Editing a minibinder against ribosome-binding factor A

The target is ribosome-binding factor A from Chloroflexota.

Target sequence: MRRMESINGVLQKEVSDVLLFDLNDPRLAKLITVTRVQTSNDLKYAKIYVSILDDSSAKDTVEEIMAVLNGASGFISKKIKGKIKFKTVPHLAFSLDNSINDGMKILDILEQVSYPISGEK

Starting binder sequence: SEEEREEARAELRYIAEKAARKYKEGKISRKRAERVIRNLKYYGKVFGVEETAKEAVRYLRRILAQ

A model of the two together, with the target as the first chain:
Amino acid sequence: MRRMESINGVLQKEVSDVLLFDLNDPRLAKLITVTRVQTSNDLKYAKIYVSILDDSSAKDTVEEIMAVLNGASGFISKKIKGKIKFKTVPHLAFSLDNSINDGMKILDILEQVSYPISGEK
Amino acid sequence: SEEEREEARAELRYIAEKAARKYKEGKISRKRAERVIRNLKYYGKVFGVEETAKEAVRYLRRILAQ
Repeated sequence: MRRMESINGVLQKEVSDVLLFDLNDPRLAKLITVTRVQTSNDLKYAKIYVSILDDSSAKDTVEEIMAVLNGASGFISKKIKGKIKFKTVPHLAFSLDNSINDGMKILDILEQVSYPISGEK
Repeated sequence: SEEEREEARAELRYIAEKAARKYKEGKISRKRAERVIRNLKYYGKVFGVEETAKEAVRYLRRILAQ
């Protein structure tokens, strides 16, 4: 069925888009990546897993970011509703995905980018 | 998997192209575009597609430097 396109994949893309382009809260300016989505079988709820770069943020800053994300879930749903073909958008809940952040630091990410950019071509 | 990496590569290119377009149209600020650049780098690391992320970042930076 056409609706059977992966709703998890569609939500991952559309939520990421809203986070990158449509949210102006400065607390959400941190490095946030949607890593996976898990939608309930009845399509009423979707858990959005995010990874936040741990490096320069205090632990309570991560908790604040998660509270802001969950507080913005209605706004995010509204933005997605105008962008997708589905009849309804599941209620969004954000959860931290620790499996990726444990091994990453902002320094490692910045170091990788400096190689091709410092070449100035 | 390779399918997941190819999807991530396509997403990186899409995000960079969208950010460049929005910046040229005045719909996002330079500050927002710089944030997108940082997120492209992080996205590339998370999904193991750093080479495409570097290309996407380079493209967007050239637009910002105009």

All structures and outcomes described here are computed predictions rather than measurements, and real binding may differ.

1. How does K41L+Y42S+K54W fare against the target, compared with the starting sequence? Prediction: It fares worse. In the starting binder, Y42 lies against target L31, T33, I52, L53 and I109 and hydrogen-bonds to target S51. Binder K41 touches target V113, while K54 has no steady partner. The edited design cannot be placed reliably, perhaps because it loses the ring, so the start remains the parent sequence.

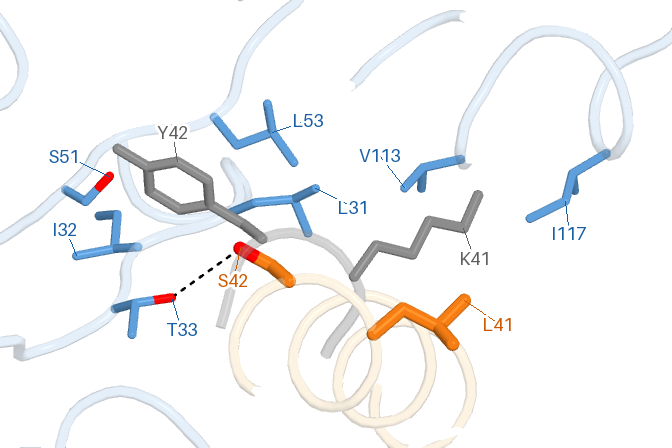
Y42S and K41L near target L31, T33, S51, L53 and V113, with old side chains gray, new ones orange and target residues blue. Dashes in these pictures mark polar contacts in a single prediction; only those that persist from model to model count as bonds in the text.

2. How does Y42R+V46I+K54R affect this binder? Prediction: It probably falls far short of the parent sequence. A flexible, charged arginine replaces the binder's ring on a largely nonpolar patch, and binder V46, which rests on target I100, grows by a carbon. The charge may suit that patch poorly, but no dependable arrangement emerges to check this.

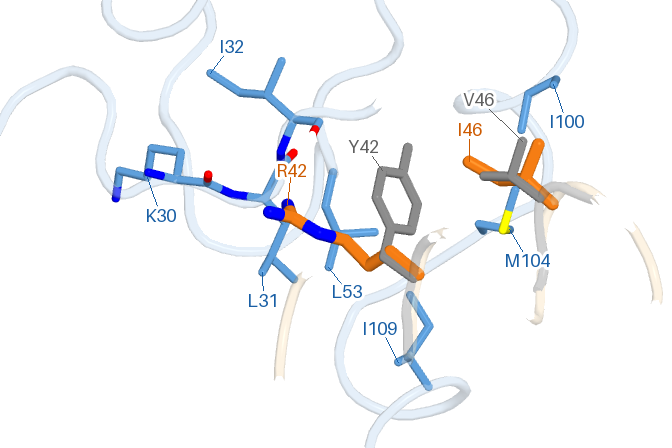
Y42R and V46I, overlaid on the parent's pose, near target L31, L53 and I100.

3. Would you expect E7D to loosen the binder's hold? Prediction: No, the modelled hold tightens. E7, in the binder's first helix, has no lasting contact, whereas the shorter aspartate forms a salt bridge with target R3, suggesting a better placed charge. Binder Y14 also gains a hydrogen bond to target D17. E7D is carried forward.

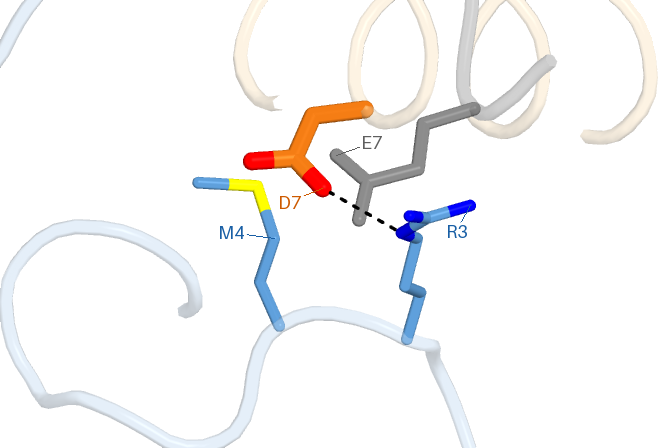
E7D beside target R3 and M4.

4. What's the binding verdict on Y42Q? Prediction: Unfavorable, with much weaker binding expected. Y42, in the binder's second helix, packs broadly and hydrogen-bonds to target S51 and the backbone of target L53. Glutamine can form hydrogen bonds but apparently cannot stand in for the ring, and the design finds no convincing fit.

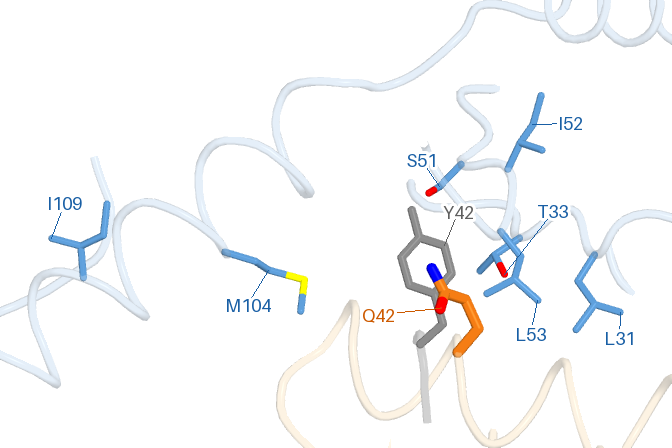
Y42Q among target L31, T33, S51 and L53.

5. Verdict on A19G+Y42V+V46I? Prediction: Detrimental. Binder V42 reaches only target T33 and L53, without tyrosine's hydrogen bonds. Losing the methyl group at binder position 19 leaves just a graze with target F21, and binder I46 keeps target I100 but loses M104. New hydrogen bonds from binder R35 and N39 seemingly fail to offset the thinner packing.

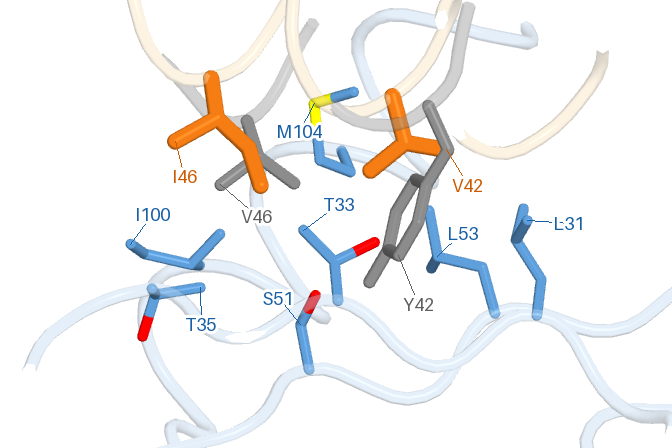
Y42V and V46I near target T33, L53, I100 and M104.

6. How does I37A+E50R+I63V fare next to the parent sequence? Prediction: It fares better. None of these binder positions has a steady contact beforehand, and afterward only R50, in the third helix, brushes target L107. Binder Y14 even loses its hydrogen bond to target D17, so the contacts do not explain the gain. All three edits are kept.

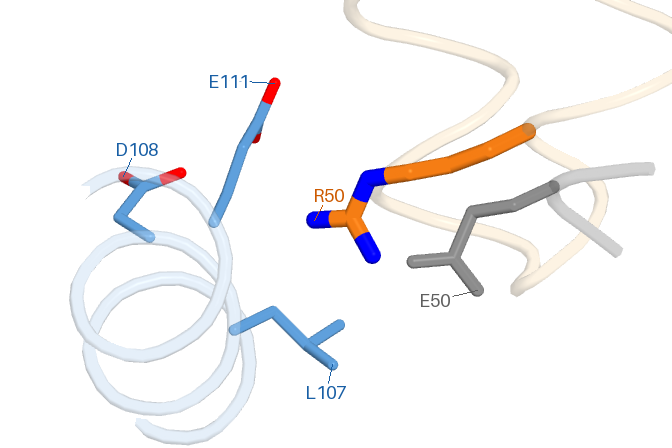
E50R near target L107, D108 and E111.

7. What effect does R35D+Y42K+K54I have? Prediction: It probably underperforms the parent sequence by a wide margin. The edits reverse a charge beside target A29, put lysine in place of the binder's packed tyrosine, and alter a glancing contact with target Y115. With no trustworthy placement for this design, the blame cannot be divided.

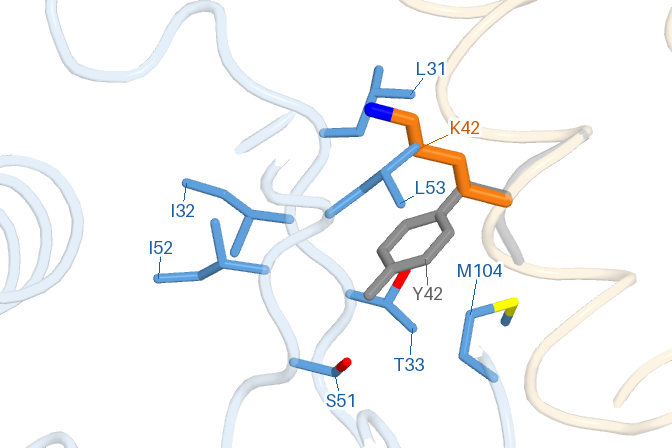
Y42K, overlaid on the parent's pose, near target L31, T33, S51 and L53.

8. Would you expect Y43M+V46I+V57A to loosen the hold? Prediction: No, it is expected to tighten. Binder M43 rests on target T33 as tyrosine did, binder I46 keeps target I100 while leaving T33, and binder position 57 still has no steady contact. Flexible methionine may fit more comfortably, but the contacts offer no clear cause. All three edits join the parent sequence.

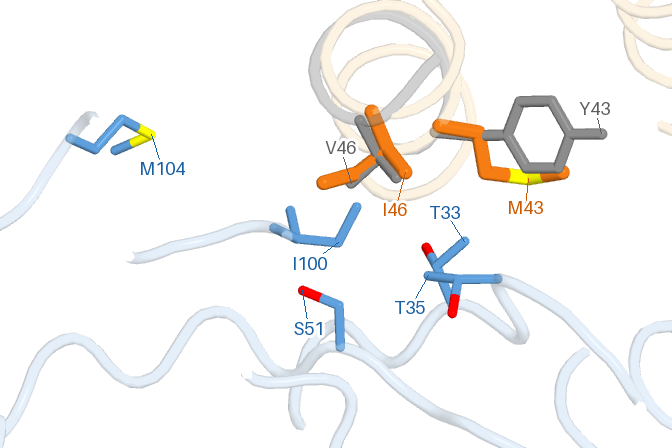
V46I and Y43M near target T33 and I100.

9. What's the binding verdict on E6R+Y42F+M43Y? Prediction: Unfavorable, with far weaker computed binding. Binder F42 keeps the ring's packing but, lacking the hydroxyl, loses the hydrogen bonds to target S51 and L53. Binder Y43 still meets target T33, and position 6 stays unengaged. Binder D7 loses its salt bridge, by now with target K13, and binder F47 leaves target T33. The hydroxyl may matter when a ring sits here, though this design does not isolate it.

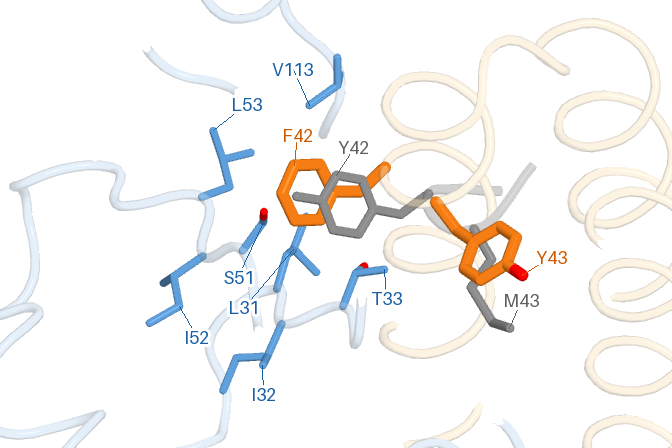
Y42F and M43Y near target T33, S51 and L53.

10. Verdict on E3L+I15V+R35I? Prediction: Detrimental. Binder position 3 gives up a faint contact with target R3, binder V15 meets target F21 as well as L20, and binder I35 stays on target A29. The cost may lie elsewhere: binder R32 and F47 come away from target F21 and T35, respectively, and binder Y42 loses its hydrogen bond to target L53.

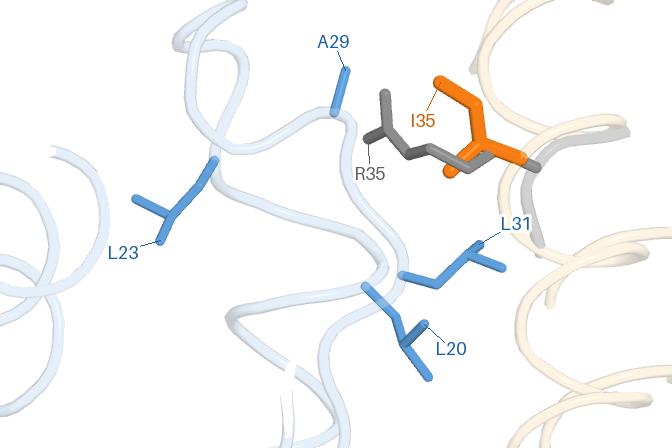
R35I near target L20, L23, A29 and L31.

11. How does E3D+E11Y+N39M compare with the parent sequence? Prediction: It fares much worse. Binder D3 and D7 form salt bridges with target R3, D7 abandoning target K13, and binder Y11 reaches target S16 besides K13. Binder M39 still packs against target L20 and L31 but lacks asparagine's hydrogen bond to the target's I32 backbone. That loss, with reduced packing by binder R32 and Y42, may outweigh the gains.

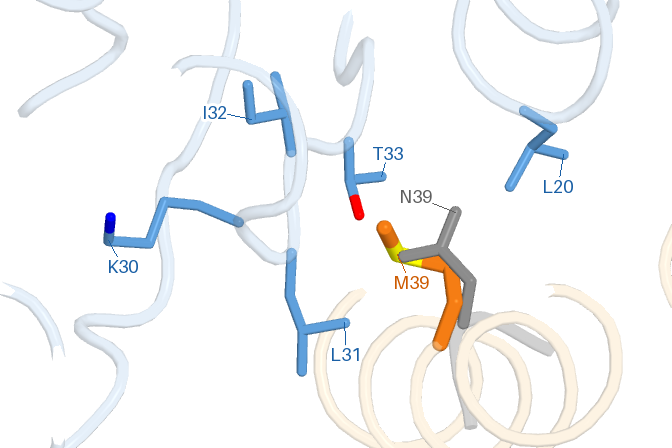
N39M near target L20, L31 and I32.

12. How does E11L+K27E+Y42N affect this binder? Prediction: It probably matches the parent sequence, which stays in place. Of tyrosine's partners, binder N42 retains only target L31, and binder D7 and K45 lose contacts too. Binder L11 stays against target K13, loop position 27 remains unengaged, and binder Y14 gains packing on target K13 and a hydrogen bond to target D17. Gains along the first helix may compensate for the missing ring.

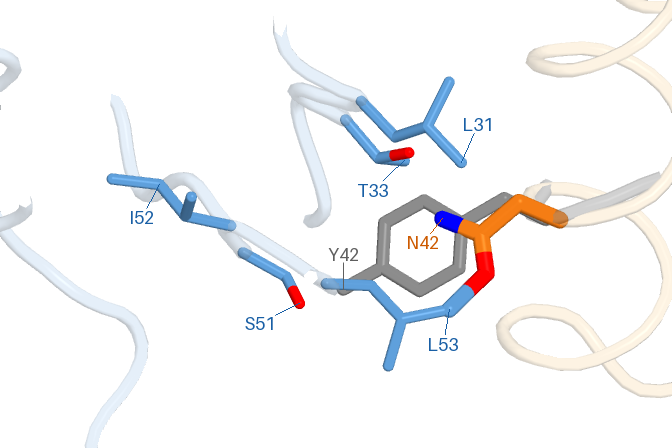
Y42N among target L31, T33, S51 and L53.

13. Would you expect R32F+R35I+V36L to loosen the hold? Prediction: Yes, the modelled hold loosens greatly, leaving no reliable arrangement. In the parent sequence, R32 hydrogen-bonds to target N24 and the backbone of target L20 and L23, which a phenylalanine side chain cannot do. That is a plausible cause, though the edits at binder R35, beside target A29, and binder V36, grazing target L20 and F21, may contribute.

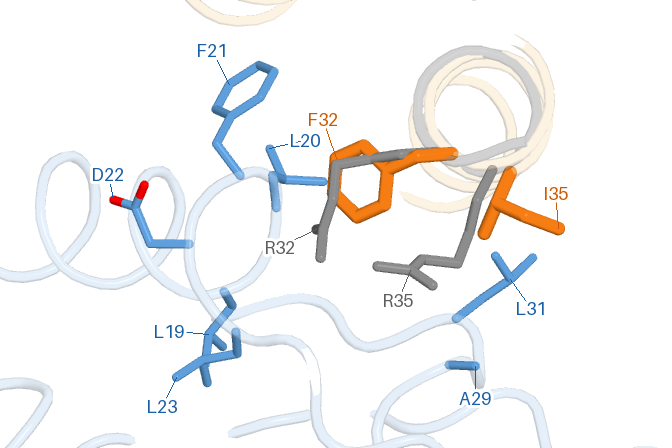
R32F and R35I, overlaid on the parent's pose, near target L20, F21, L23 and A29.

14. What's the binding verdict on Y42S? Prediction: Unfavorable, with much weaker binding expected and no settled placement. Serine presumably cannot cover the target patch around L31, T33 and L53 as tyrosine does. Unlike the small asparagine in design 12, it has no companion edit that might compensate.

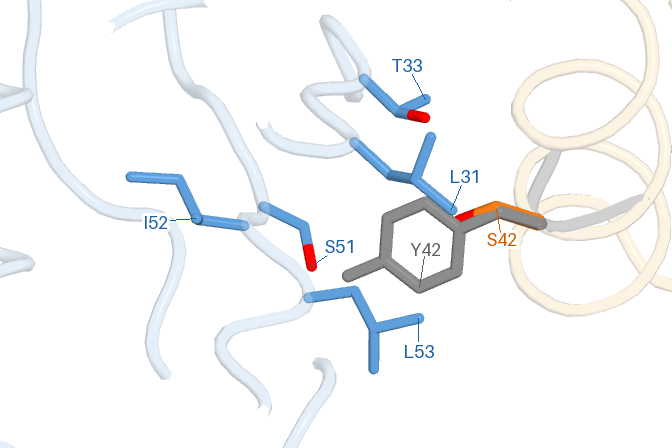
Y42S, overlaid on the parent's pose, near target L31, T33, S51 and L53.

15. Verdict on D7E+E11K+M43A? Prediction: Strongly detrimental. Binder D7 and E11 both meet target K13 in the parent sequence. The edits lengthen the salt-bridging acid, set a positive charge beside that lysine, and trim the side chain covering target T33. Any of these could hurt, and the complex is too uncertain to show which.

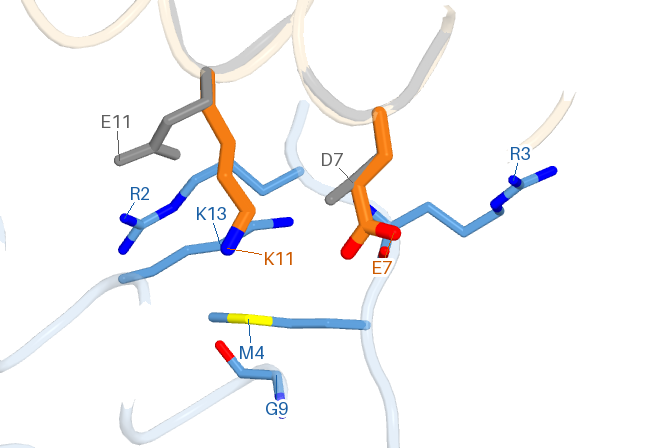
E11K and D7E, overlaid on the parent's pose, near target R3 and K13.

16. How does E11L+Y42N+K45R fare beside the parent sequence? Prediction: It fares better. The binder shifts, and its N42 only skims target L31, T33 and L53. Binder L11 and R45 keep their positions' contacts with target K13 and M104, respectively. Binder Y14 settles against target K13 and D17, hydrogen-bonding to the latter, which may offset the loss of the ring, the binder's D7 salt bridge and its R32 packing on target F21. Design 12 differs only in having K27E and lacking K45R, so either difference could matter. All three edits are adopted.

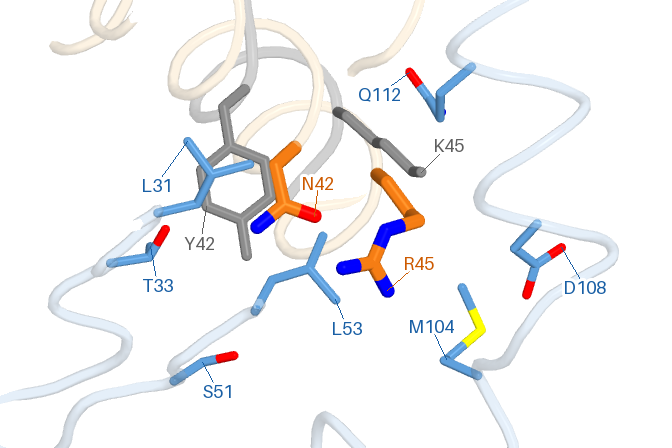
Y42N and K45R near target L31, T33, L53 and M104.

17. What does D7W+I15L+I28L do to this binder? Prediction: It probably performs about as well as the parent sequence, which is retained. Binder position 7 trades target R3 for G9, and binder E3 also leaves target R3. Binder L15 keeps target L20, while L28 in the binder's loop sits more fully on target F21. These exchanges appear to cancel.

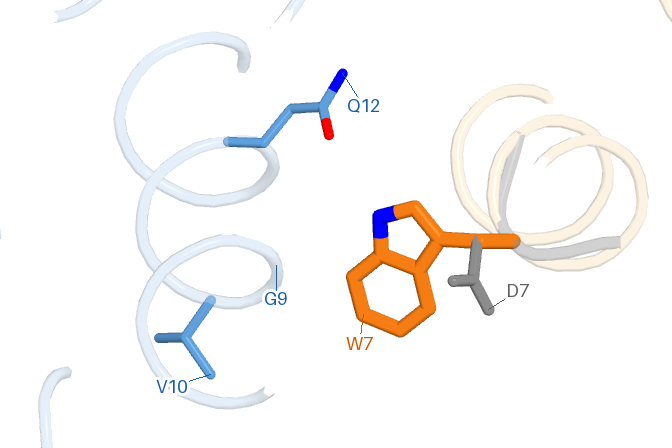
D7W near target G9, V10 and Q12, with the old binder overlaid on the new pose.

18. Would you expect I15W+A19V+N39L to loosen the hold? Prediction: Yes, the computed hold is far looser. Binder W15 keeps target L20 and adds target K13, S16 and a hydrogen bond to D17. Binder V19 stays on target F21, and binder L39 on target L20 and L31. However, the binder shifts, and its E3 and Y14 lose packing on target R3 and D17. Added bulk or lost polarity may be responsible, but the contacts hardly explain so large a drop.

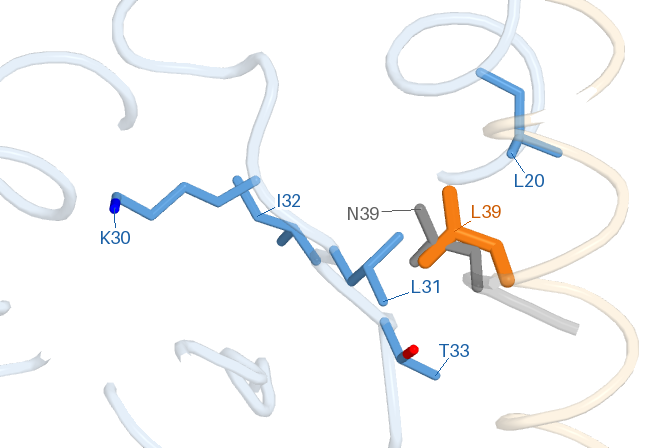
N39L near target L20, L31 and I32.

The best overall is design 16, predicted to be far better than the start. It carries E7D+E11L+I37A+Y42N+Y43M+K45R+V46I+E50R+V57A+I63V.

Final sequence: SEEEREDARALLRYIAEKAARKYKEGKISRKRAERVARNLKNMGRIFGVRETAKEAARYLRRVLAQ

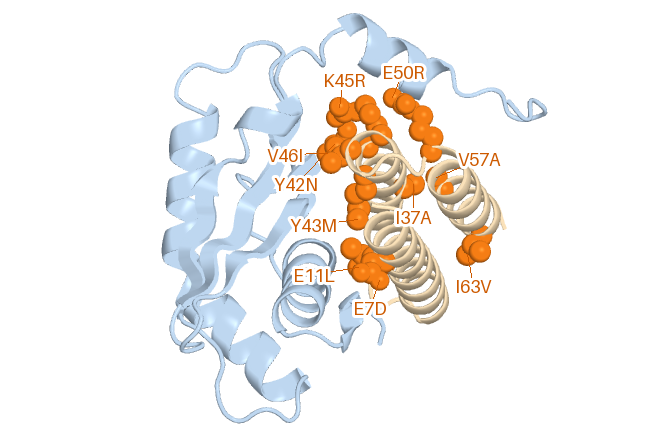
The final complex, with the target pale blue, the binder pale orange and side chains that differ from the start as orange spheres.

On the binder's first helix, the predictions favor a short acid at position 7 near target R3, leucine at 11 against target K13, and Y14 and K18 pairing with target D17. Binder I15, A19 and K22 cover target L20 and F21. On the second helix, they favor hydrogen-bonding arginine at 32, asparagine at 39, arginine at 45 on target M104, and nonpolar side chains at 43, 46 and 47 over target T33, T35 and I100.

At binder position 42, the predictions favor tyrosine, or asparagine when accompanied by E11L. Every design with another replacement there fares worse. They also argue against greasy replacements at binder positions 32 and 39, lysine at 11 and tryptophan at 15, although each of these is tested only alongside other edits.